# Reading the interface of a MinC minibinder

The starting design was a 63-residue minibinder that laid its second and third helices against the probable septum site-determining protein MinC from Latilactobacillus.

Target sequence: MDAVTLRGRKEGFELNIDAGADFDQALLALAELLTKIRQEQPTLGSDKIELELTTGLRLLNEAQETALQTTLARFPEFQVNRIQSLVMTIEEATAQREADRLHVEPNVLRSGQEVNYDGDVLFVGNLHQGATVKASGSIFVLGEVAGIVHAGYPDNPEAVIAGDLSHAVQLRIADAVEILDHKKNQFTAQSMSYINDLHVIDYGAITDLKQINPKLYRKMKEQ

Starting binder sequence: SEIEELEEMIENGAPPTNLVIKAMLVMGELDEDDPEGLREIQKVIERVIRIAMEKEAERRRRR

Co-folded model of the target and the binder:
Amino acid sequence: MDAVTLRGRKEGFELNIDAGADFDQALLALAELLTKIRQEQPTLGSDKIELELTTGLRLLNEAQETALQTTLARFPEFQVNRIQSLVMTIEEATAQREADRLHVEPNVLRSGQEVNYDGDVLFVGNLHQGATVKASGSIFVLGEVAGIVHAGYPDNPEAVIAGDLSHAVQLRIADAVEILDHKKNQFTAQSMSYINDLHVIDYGAITDLKQINPKLYRKMKEQ
Amino acid sequence: SEIEELEEMIENGAPPTNLVIKAMLVMGELDEDDPEGLREIQKVIERVIRIAMEKEAERRRRR
């Protein structure tokens, strides 16, 4: 019956956009409801009224998201913290499952040994010269590495290698290779190796994560 | 503090990768002249490693 319904919370309001309602009509109903809230609860000072929006079993497409944002822009006194659906795409569900795959390598890997993980790796062991650790995702180094570290195997250029690679022989990310035997790099435990916008291996710090890997940064902040 | 944030993330069940990234940031705040702080950081790092190992073991049991 109602296209948009309201619930009060101690920290603001929750608005539900009915999944079965015509979306254009739901936007009109949303605007009417926000107008009523504006008239009945004038803000004091510069504080914004916090909103959370839910859409139930409806996923919004790009046009619907744009229309929603356009409608919300008419009411700048409201701060929309979250727009949430009960469902996600298959792509989103697959990405979430993959993000939860962290392997731990605690062992000593000696010359001639190679391990290859499907997912991310936390390396806390000892990688001797002549040994290799591979991952399809990112590799986080807390242990000692003297061999080859290969993230993003075979073709994931968004993977990173975090940690101290001062003694590593070689690093690889996807199909990019950097030989470290004779290079002077100032690695620390907070160093990050990645592929930059020019598609070459580059170096930064974990504190630069927002610039280096915005997807990973956003995922960490959402938790 | 960064340690307090990491402990909160652990209590809230954050994904192991997020815990590892935060732990590496916490290691950057190590003060060699603060042995109590160093012990505290080591304990938290060890908890993160244990959580990651337990989550990996859990996944293997489901196969």
């Amino acid at each position: 019956m109602d296209a948009v319904t309201l619930r009060g919370r101690k920290e603001g309001f929750e608005l539900n956009i009915d999944a079965g309602a015509d979306f254009d009509q739901a936007l009109l109903a949303l605007a009417e409801l926000l107008t009523k809230i504006r008239q009945e609860q004038p803000t004091l000072g510069s504080d914004k009224i916090e909103l959370e929006l839910t859409t139930g079993l409806r996923l919004l497409n790009e046009a619907q998201e744009t229309a929603l944002q356009t409608t919300l822009a008419r009411f700048p006194e409201f701060q929309v913290n979250r727009i949430q659906s009960l469902v996600m795409t298959i792509e989103e569900a697959t990405a979430q499952r993959e993000a939860d795959r962290l392997h731990v390598e605690p062992n000593v890997l000696r010359s001639g040994q190679e391990v290859n993980y499907d997912g991310d790796v936390l390396f806390v062991g000892n990688l001797h010269q002549g040994a290799t650790v591979k991952a399809s995702g990112s590799i986080f180094v807390l242990g000692e590495v003297a061999g080859i570290v290969h993230a993003g195997y075979p073709d994931n250029p968004e993977a990173v290698i975090a940690g101290d690679l001062s003694h590593a022989v070689q690093l690889r990310i996807a199909d990019a290779v950097e030989i470290l035997d004779h290079k002077k790099n100032q690695f620390t435990a907070q160093s990050m190796s990645y592929i930059n916008d020019l598609h070459v291996i580059d170096y930064g710090a974990i504190t630069d994560l927002k610039q280096i890997n915005p997807k990973l940064y956003r995922k960490m902040k959402e938790q | 503090s960064e340690i307090e944030e990491l402990e909160e993330m652990i209590e809230n069940g954050a994904p192991p990768t997020n815990l590892v990234i935060k732990a590496m940031l916490v290691m950057g705040e190590l003060d060699e002249d603060d042995p109590e702080g160093l012990r505290e950081i080591q304990k938290v790092i060890e908890r993160v490693i244990r959580i990651a190992m337990e989550k990996e073991a859990e996944r293997r049991r489901r196969r």

From helix 2, the binder's Val20, Ile21, Met24 and Leu25 covered a hydrophobic surface that included the target's Leu122, Phe140, Leu142, Ile206 and Met220. From helix 3, Ile49 and Met53 added nonpolar packing, while Glu56 and Arg59 hydrogen-bonded to the target segment from Asp100 to Val104. Throughout, positions up to 63 belong to the binder and higher ones to the target.

Every structure and binding outcome described here was predicted by computer, not measured. Each round mutated the incumbent, the best design up to that point.

## Helix 3 and the strand at Val104

Round 1 combined Glu56→His and Arg59→Asn, and the pair was predicted to be harmful. His56 still lay against the target's His103, but lacked the glutamate's hydrogen bonds to that residue and to the Val104 backbone. Arg59 had bonded to the backbone of Asp100 and Leu102 and rested on Arg101, whereas the shorter asparagine engaged only Asp100. A reduced hold on this segment may explain the result.

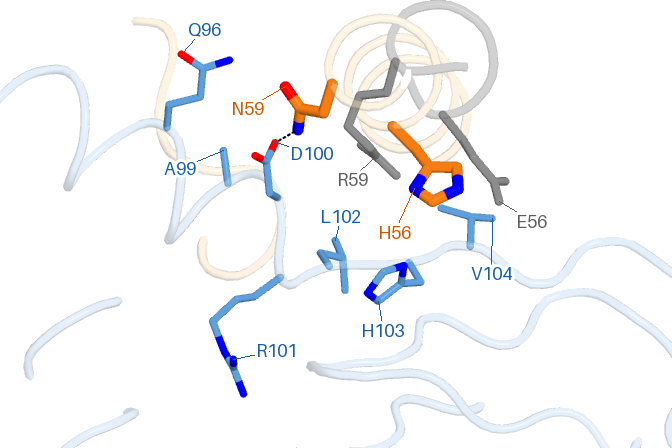
Glu56→His and Arg59→Asn beside target residues Asp100 to Val104, with old side chains in gray, new ones in orange and the target's residues in blue. Only one of the repeated predictions is pictured each time, with dashes for its possible hydrogen bonds; some don't hold up in repeat predictions, and the text doesn't count them.

Round 2 tested Glu56→Ala alone, which was predicted to be harmless. Alanine gave up the hydrogen bonds to the target's His103 and Val104 and only grazed Leu102. Those bonds therefore seemed dispensable, suggesting that round 1 had suffered from losing Arg59 or from introducing histidine. A tie did not displace the incumbent.

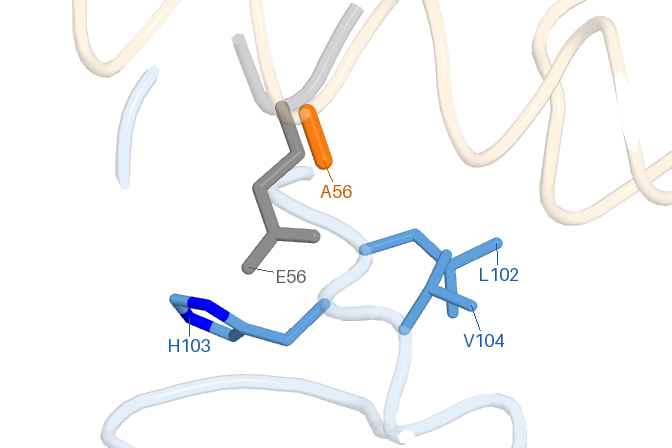
Glu56→Ala near the target's Leu102, His103 and Val104.

## Helix 2 and the surface around Phe140

In round 3, Leu25→Ile, Glu56→Ala and Arg63→Gln left the score essentially unchanged. Isoleucine preserved leucine's packing against the target's Ile206 and Thr207, and Ala56 again shed the glutamate's hydrogen bonds. Gln63 brushed Arg101, where the original residue had made no lasting contact, and binder Met53 picked up Pro106. The starting design stayed in place.

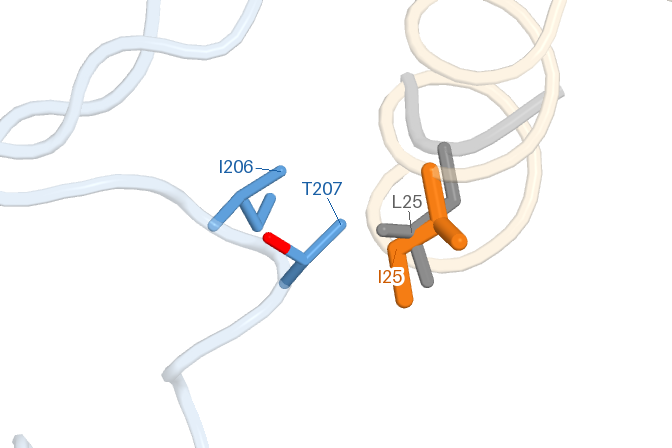
Leu25→Ile beside the target's Ile206 and Thr207.

Round 4 introduced Met24→Phe, and the variant was superior by the score. Phenylalanine occupied the same pocket as methionine, among the target's Phe140, Leu142, Ala162 and Ile206, although a backbone hydrogen bond to Gln190 disappeared. A broad, rigid ring probably filled this hydrophobic space better than a flexible chain. Nearby, binder Asn18 gained a hydrogen bond to the Lys219 backbone and Lys22 settled against Met220. This design became the incumbent.

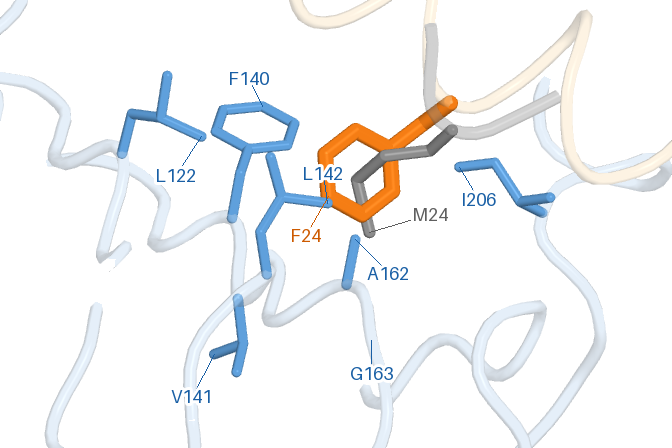
Met24→Phe among the target's Phe140, Leu142, Ala162 and Ile206.

Round 5 brought together Ile21→Leu, Phe24→Tyr and Glu29→Ala, which were predicted to be very harmful. Positions 21 and 29 kept their target neighbors, and Tyr24 even added a hydrogen bond to the Val141 backbone. However, binder Met27 and Ile49 both lost contact with Leu142. Burying a hydroxyl can cost more than its hydrogen bond repays, so tyrosine was a plausible cause, though it was not tested alone.

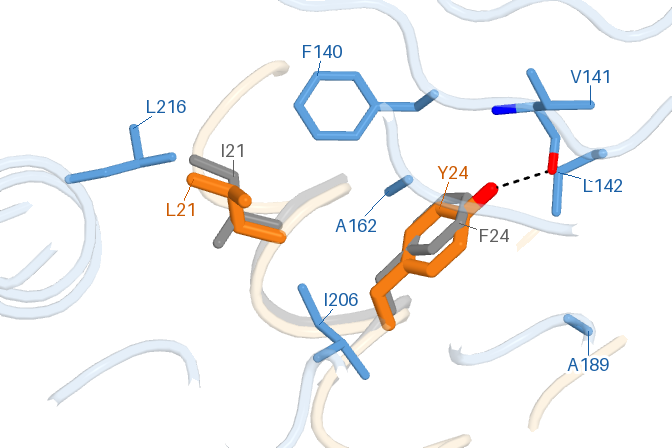
Phe24→Tyr and Ile21→Leu with the target's Phe140, Val141, Leu142 and Leu216.

The round 6 variant, with Val20→Met, Phe24→Asp and Glu56→Trp, was far inferior by the score. It could not be placed reliably on the target, so its contacts were unknown. Previously, Val20 had sat against Leu122 and Phe140, Phe24 had filled the pocket, and Glu56 had bonded to the strand. A carboxylate in the hydrophobic pocket was the likeliest problem, although either enlarged side chain could have contributed.

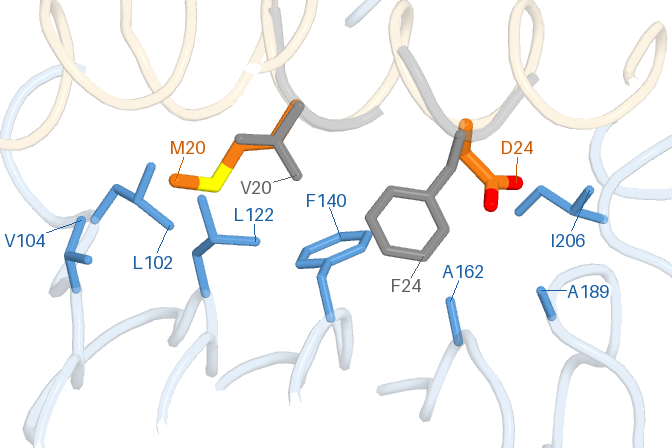
Phe24→Asp and Val20→Met, with the variant laid onto the earlier design's pose, near the target's Leu122, Phe140, Ala162 and Ile206.

## The flanks at Asp120 and Met220

Round 7 applied Thr17→Arg, Leu25→Ile and Glu56→Gln, a combination predicted to be helpful. Threonine had hardly reached the target, but Arg17 formed a salt bridge with Asp120 and lay against Lys219, despite their like charges. Ile25 retained only Met220 from leucine's broader set of neighbors. Gln56 kept the hydrogen bond to the Val104 backbone while releasing His103. The salt bridge was an attractive explanation, but no variant isolated it. All three mutations passed into the new incumbent.

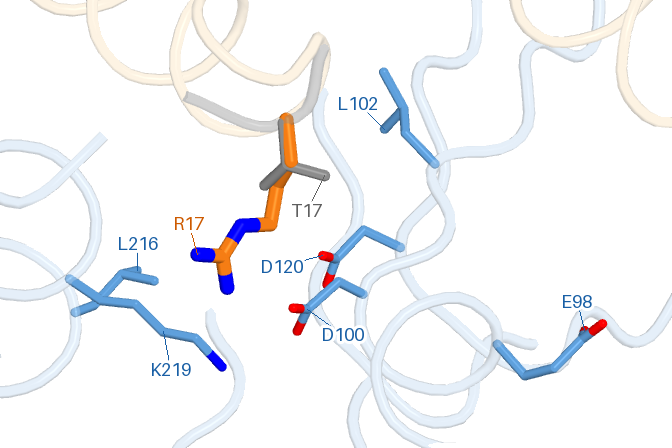
Thr17→Arg near the target's Leu102, Asp120 and Lys219.

With Ile21→Phe and Arg63→Tyr, the design in round 8 was inferior by the score. Ile21 had nestled against the target's Phe140, Leu216 and Met220. The ring kept Met220 but exchanged the others for Ile206, Leu209, Tyr217 and Lys221. Because position 63 made no persistent contact in either form, the shift away from Phe140 and Leu216 was the more likely cause. Reaching more of the target did not ensure a better fit.

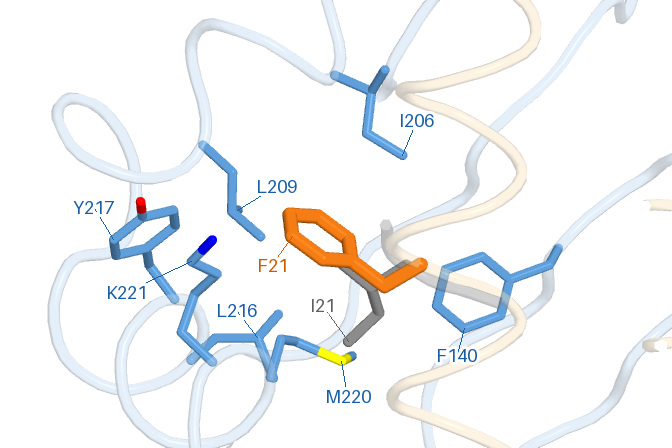
Ile21→Phe amid the target's Phe140, Leu209, Leu216, Tyr217 and Met220.

Round 9 tried Lys22→Ile, Glu29→Leu and Ala52→Met, and the prediction was of substantial harm. Positions 22 and 29 stayed on the target's Met220 and Thr207, while Met52 pressed against Leu102 and Val104, which alanine had only skimmed. Elsewhere, binder Glu5 lost a salt bridge to Lys221, and Met27 and Ile49 came away from Leu142. Added bulk at 52 may have shifted the helices, but its effect could not be separated from the removal of two charges.

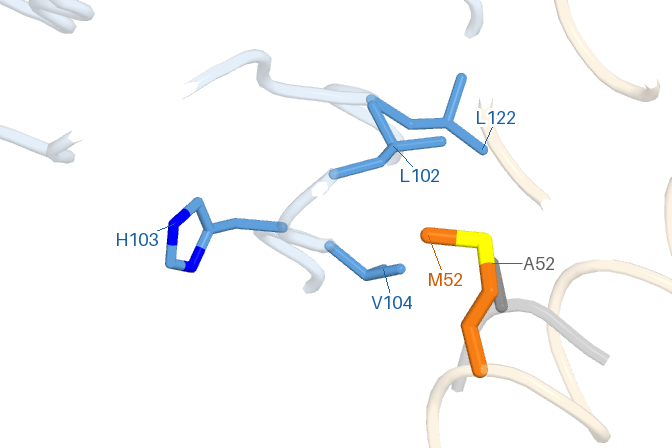
Ala52→Met beside the target's Leu102, His103, Val104 and Leu122.

In round 10, Phe24→Thr, Ile25→Trp and Ile49→Trp produced a design far inferior by the score. Of the target residues that had surrounded Phe24, threonine reached only Ile206. Trp25 spread from Met220 onto Ile206, Thr207, Leu209 and Tyr217, and Trp49 traded Leu142 for Val124. Large rings elsewhere apparently could not compensate for a vacated pocket, and may have added strain of their own.

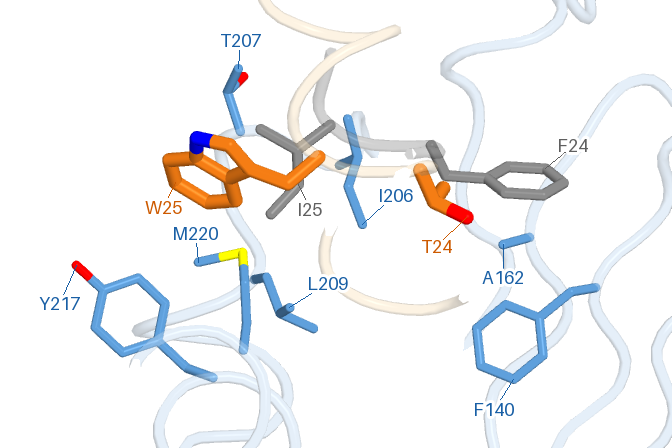
Phe24→Thr and Ile25→Trp with the target's Phe140, Ala162, Ile206, Tyr217 and Met220.

Round 11 combined Pro15→Ser, Lys22→Trp and Arg62→Asp, which were predicted to be strongly harmful. The contacts did little to explain so large an effect. Ser15 loosened proline's contact with the target's Gln223, Trp22 remained on Met220, and position 62 still had no stable partner. Proline might have stiffened the loop entering helix 2, or the shift toward negative charge might have mattered. The round 7 design remained the incumbent.

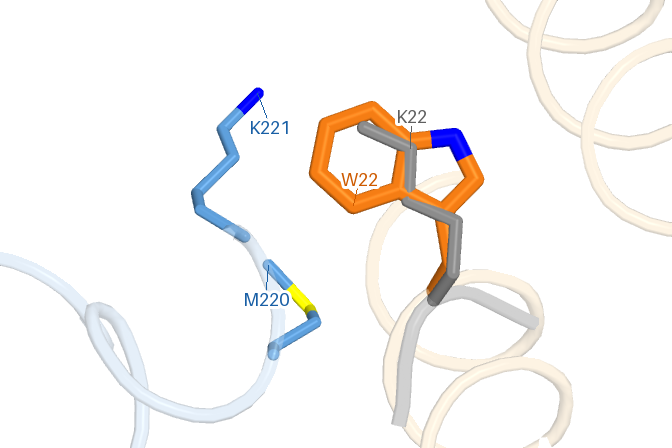
Lys22→Trp next to the target's Met220 and Lys221.

## The patch between Leu142 and Val104

Round 12 made the single mutation Met27→Ala, and the score was about level with the incumbent's. Methionine's packing against the target's Leu142 gave way to a glancing contact with Gln190. Meanwhile, binder Ile25 gained Ile206 and Ile49 gained Val124, perhaps offsetting the loss. The long side chain appeared unnecessary, but the variant was not adopted.

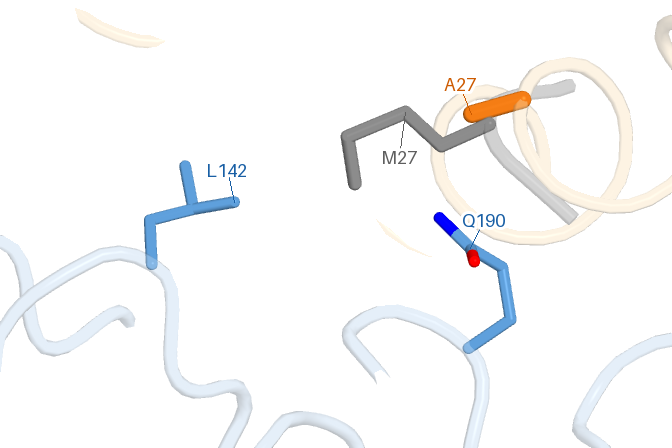
Met27→Ala near the target's Leu142 and Gln190.

Met53→Asp, the only mutation in round 13, was predicted to be severely harmful. Methionine had rested on the target's Val104, which aspartate scarcely reached. Binder Gln56 also lost its packing against Val104, and Ile49 lost Leu142. Aspartate is short and costly to strip of water, so it probably made a poor cover for this nonpolar patch. Here the damage could be assigned to one position.

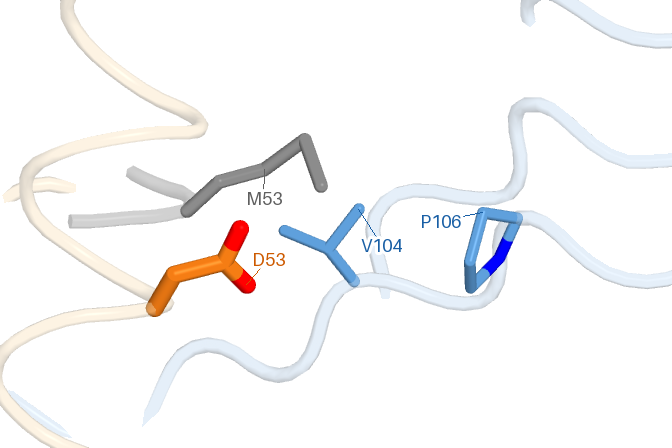
Met53→Asp beside the target's Val104 and Pro106.

## Helix 1 and the edges of the interface

Round 14 paired Met9→Phe with Ala52→Trp, and the result was inferior by the score. Phe9 turned a faint contact with the target's Met220 into packing against Met220 and Lys221. Trp52 lay on His103 and Val104, but binder Met53 lost Val104 and Ile49 lost Leu142. As in round 9, a larger residue at 52 may have crowded out its neighbors, although neither round tested that alone.

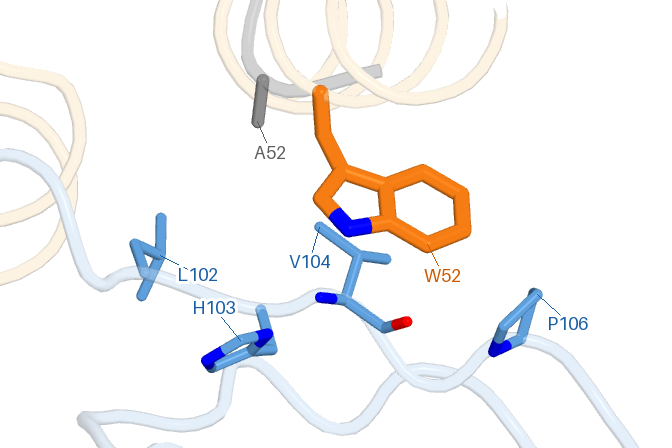
Ala52→Trp, with the old binder laid onto the new pose, near the target's Leu102, His103, Val104 and Pro106.

Round 15 joined Met9→Arg to Met27→Ala, giving a design superior by the score. Where methionine had merely brushed the target's Met220, Arg9 hydrogen-bonded to the backbone of Met220 and Gln223, a role suited to its long reach and donor-rich tip. Ala27 again relinquished Leu142. Binder Pro15 gained packing against Ala99 and Asp100, and the backbones of Arg17 and Ala99 formed a hydrogen bond, although Glu5 lost its salt bridge to Lys221. Since Met27→Ala alone had been neutral on the same incumbent, Arg9 probably supplied the gain. Both mutations were kept.

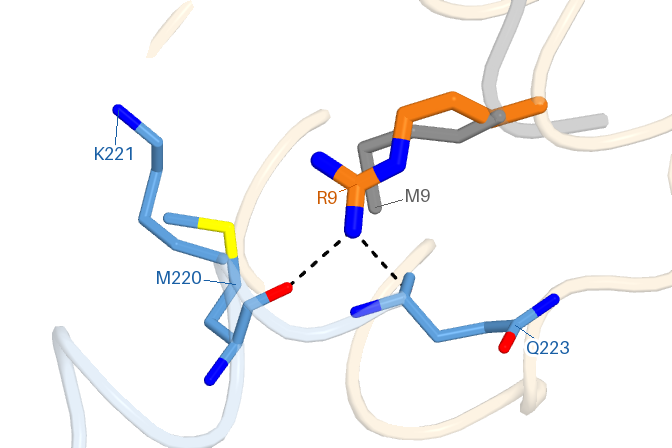
Met9→Arg beside the target's Met220, Lys221 and Gln223.

## The interface as a whole

The round 15 design was the best overall, far superior to the start by the score and with a confidently predicted interface. It carried Met9→Arg, Thr17→Arg, Met24→Phe, Leu25→Ile, Met27→Ala and Glu56→Gln.

Final binder sequence: SEIEELEERIENGAPPRNLVIKAFIVAGELDEDDPEGLREIQKVIERVIRIAMEKQAERRRRR

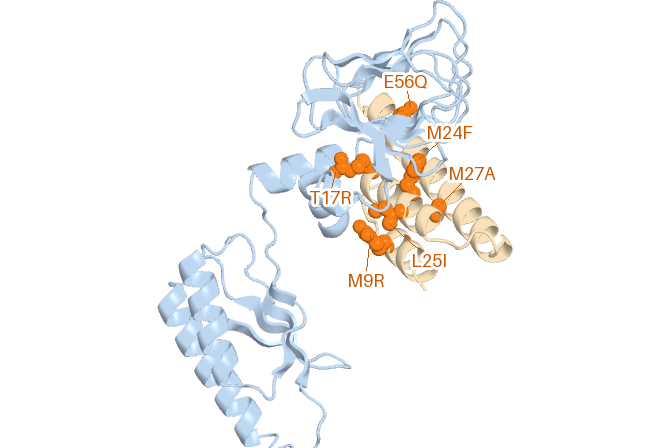
The whole final complex, with the target in pale blue, the binder in pale orange and side chains that differ from the start as orange spheres.

The predictions favored a binder with a closely fitted hydrophobic center: phenylalanine at 24 in the target's pocket beside Phe140, modest aliphatic side chains at 20 and 21, and methionine at 53 over Val104. Around that center they favored long polar side chains, with Arg9 reaching the target's C-terminal backbone and, on less direct evidence, Arg17 pairing with Asp120 and Arg59 holding the backbone from Asp100 to Leu102. Positions 27 and 56 tolerated alanine, and 25 accepted leucine or isoleucine.

The clearest thing to avoid was aspartate at binder position 53. Combined mutations also argued, less conclusively, against polar or charged groups at 24, added bulk at 21 or 52, and replacing Pro15 or Lys22. The favored designs kept the central packing intact and added hydrogen bonds and complementary charge at its edges.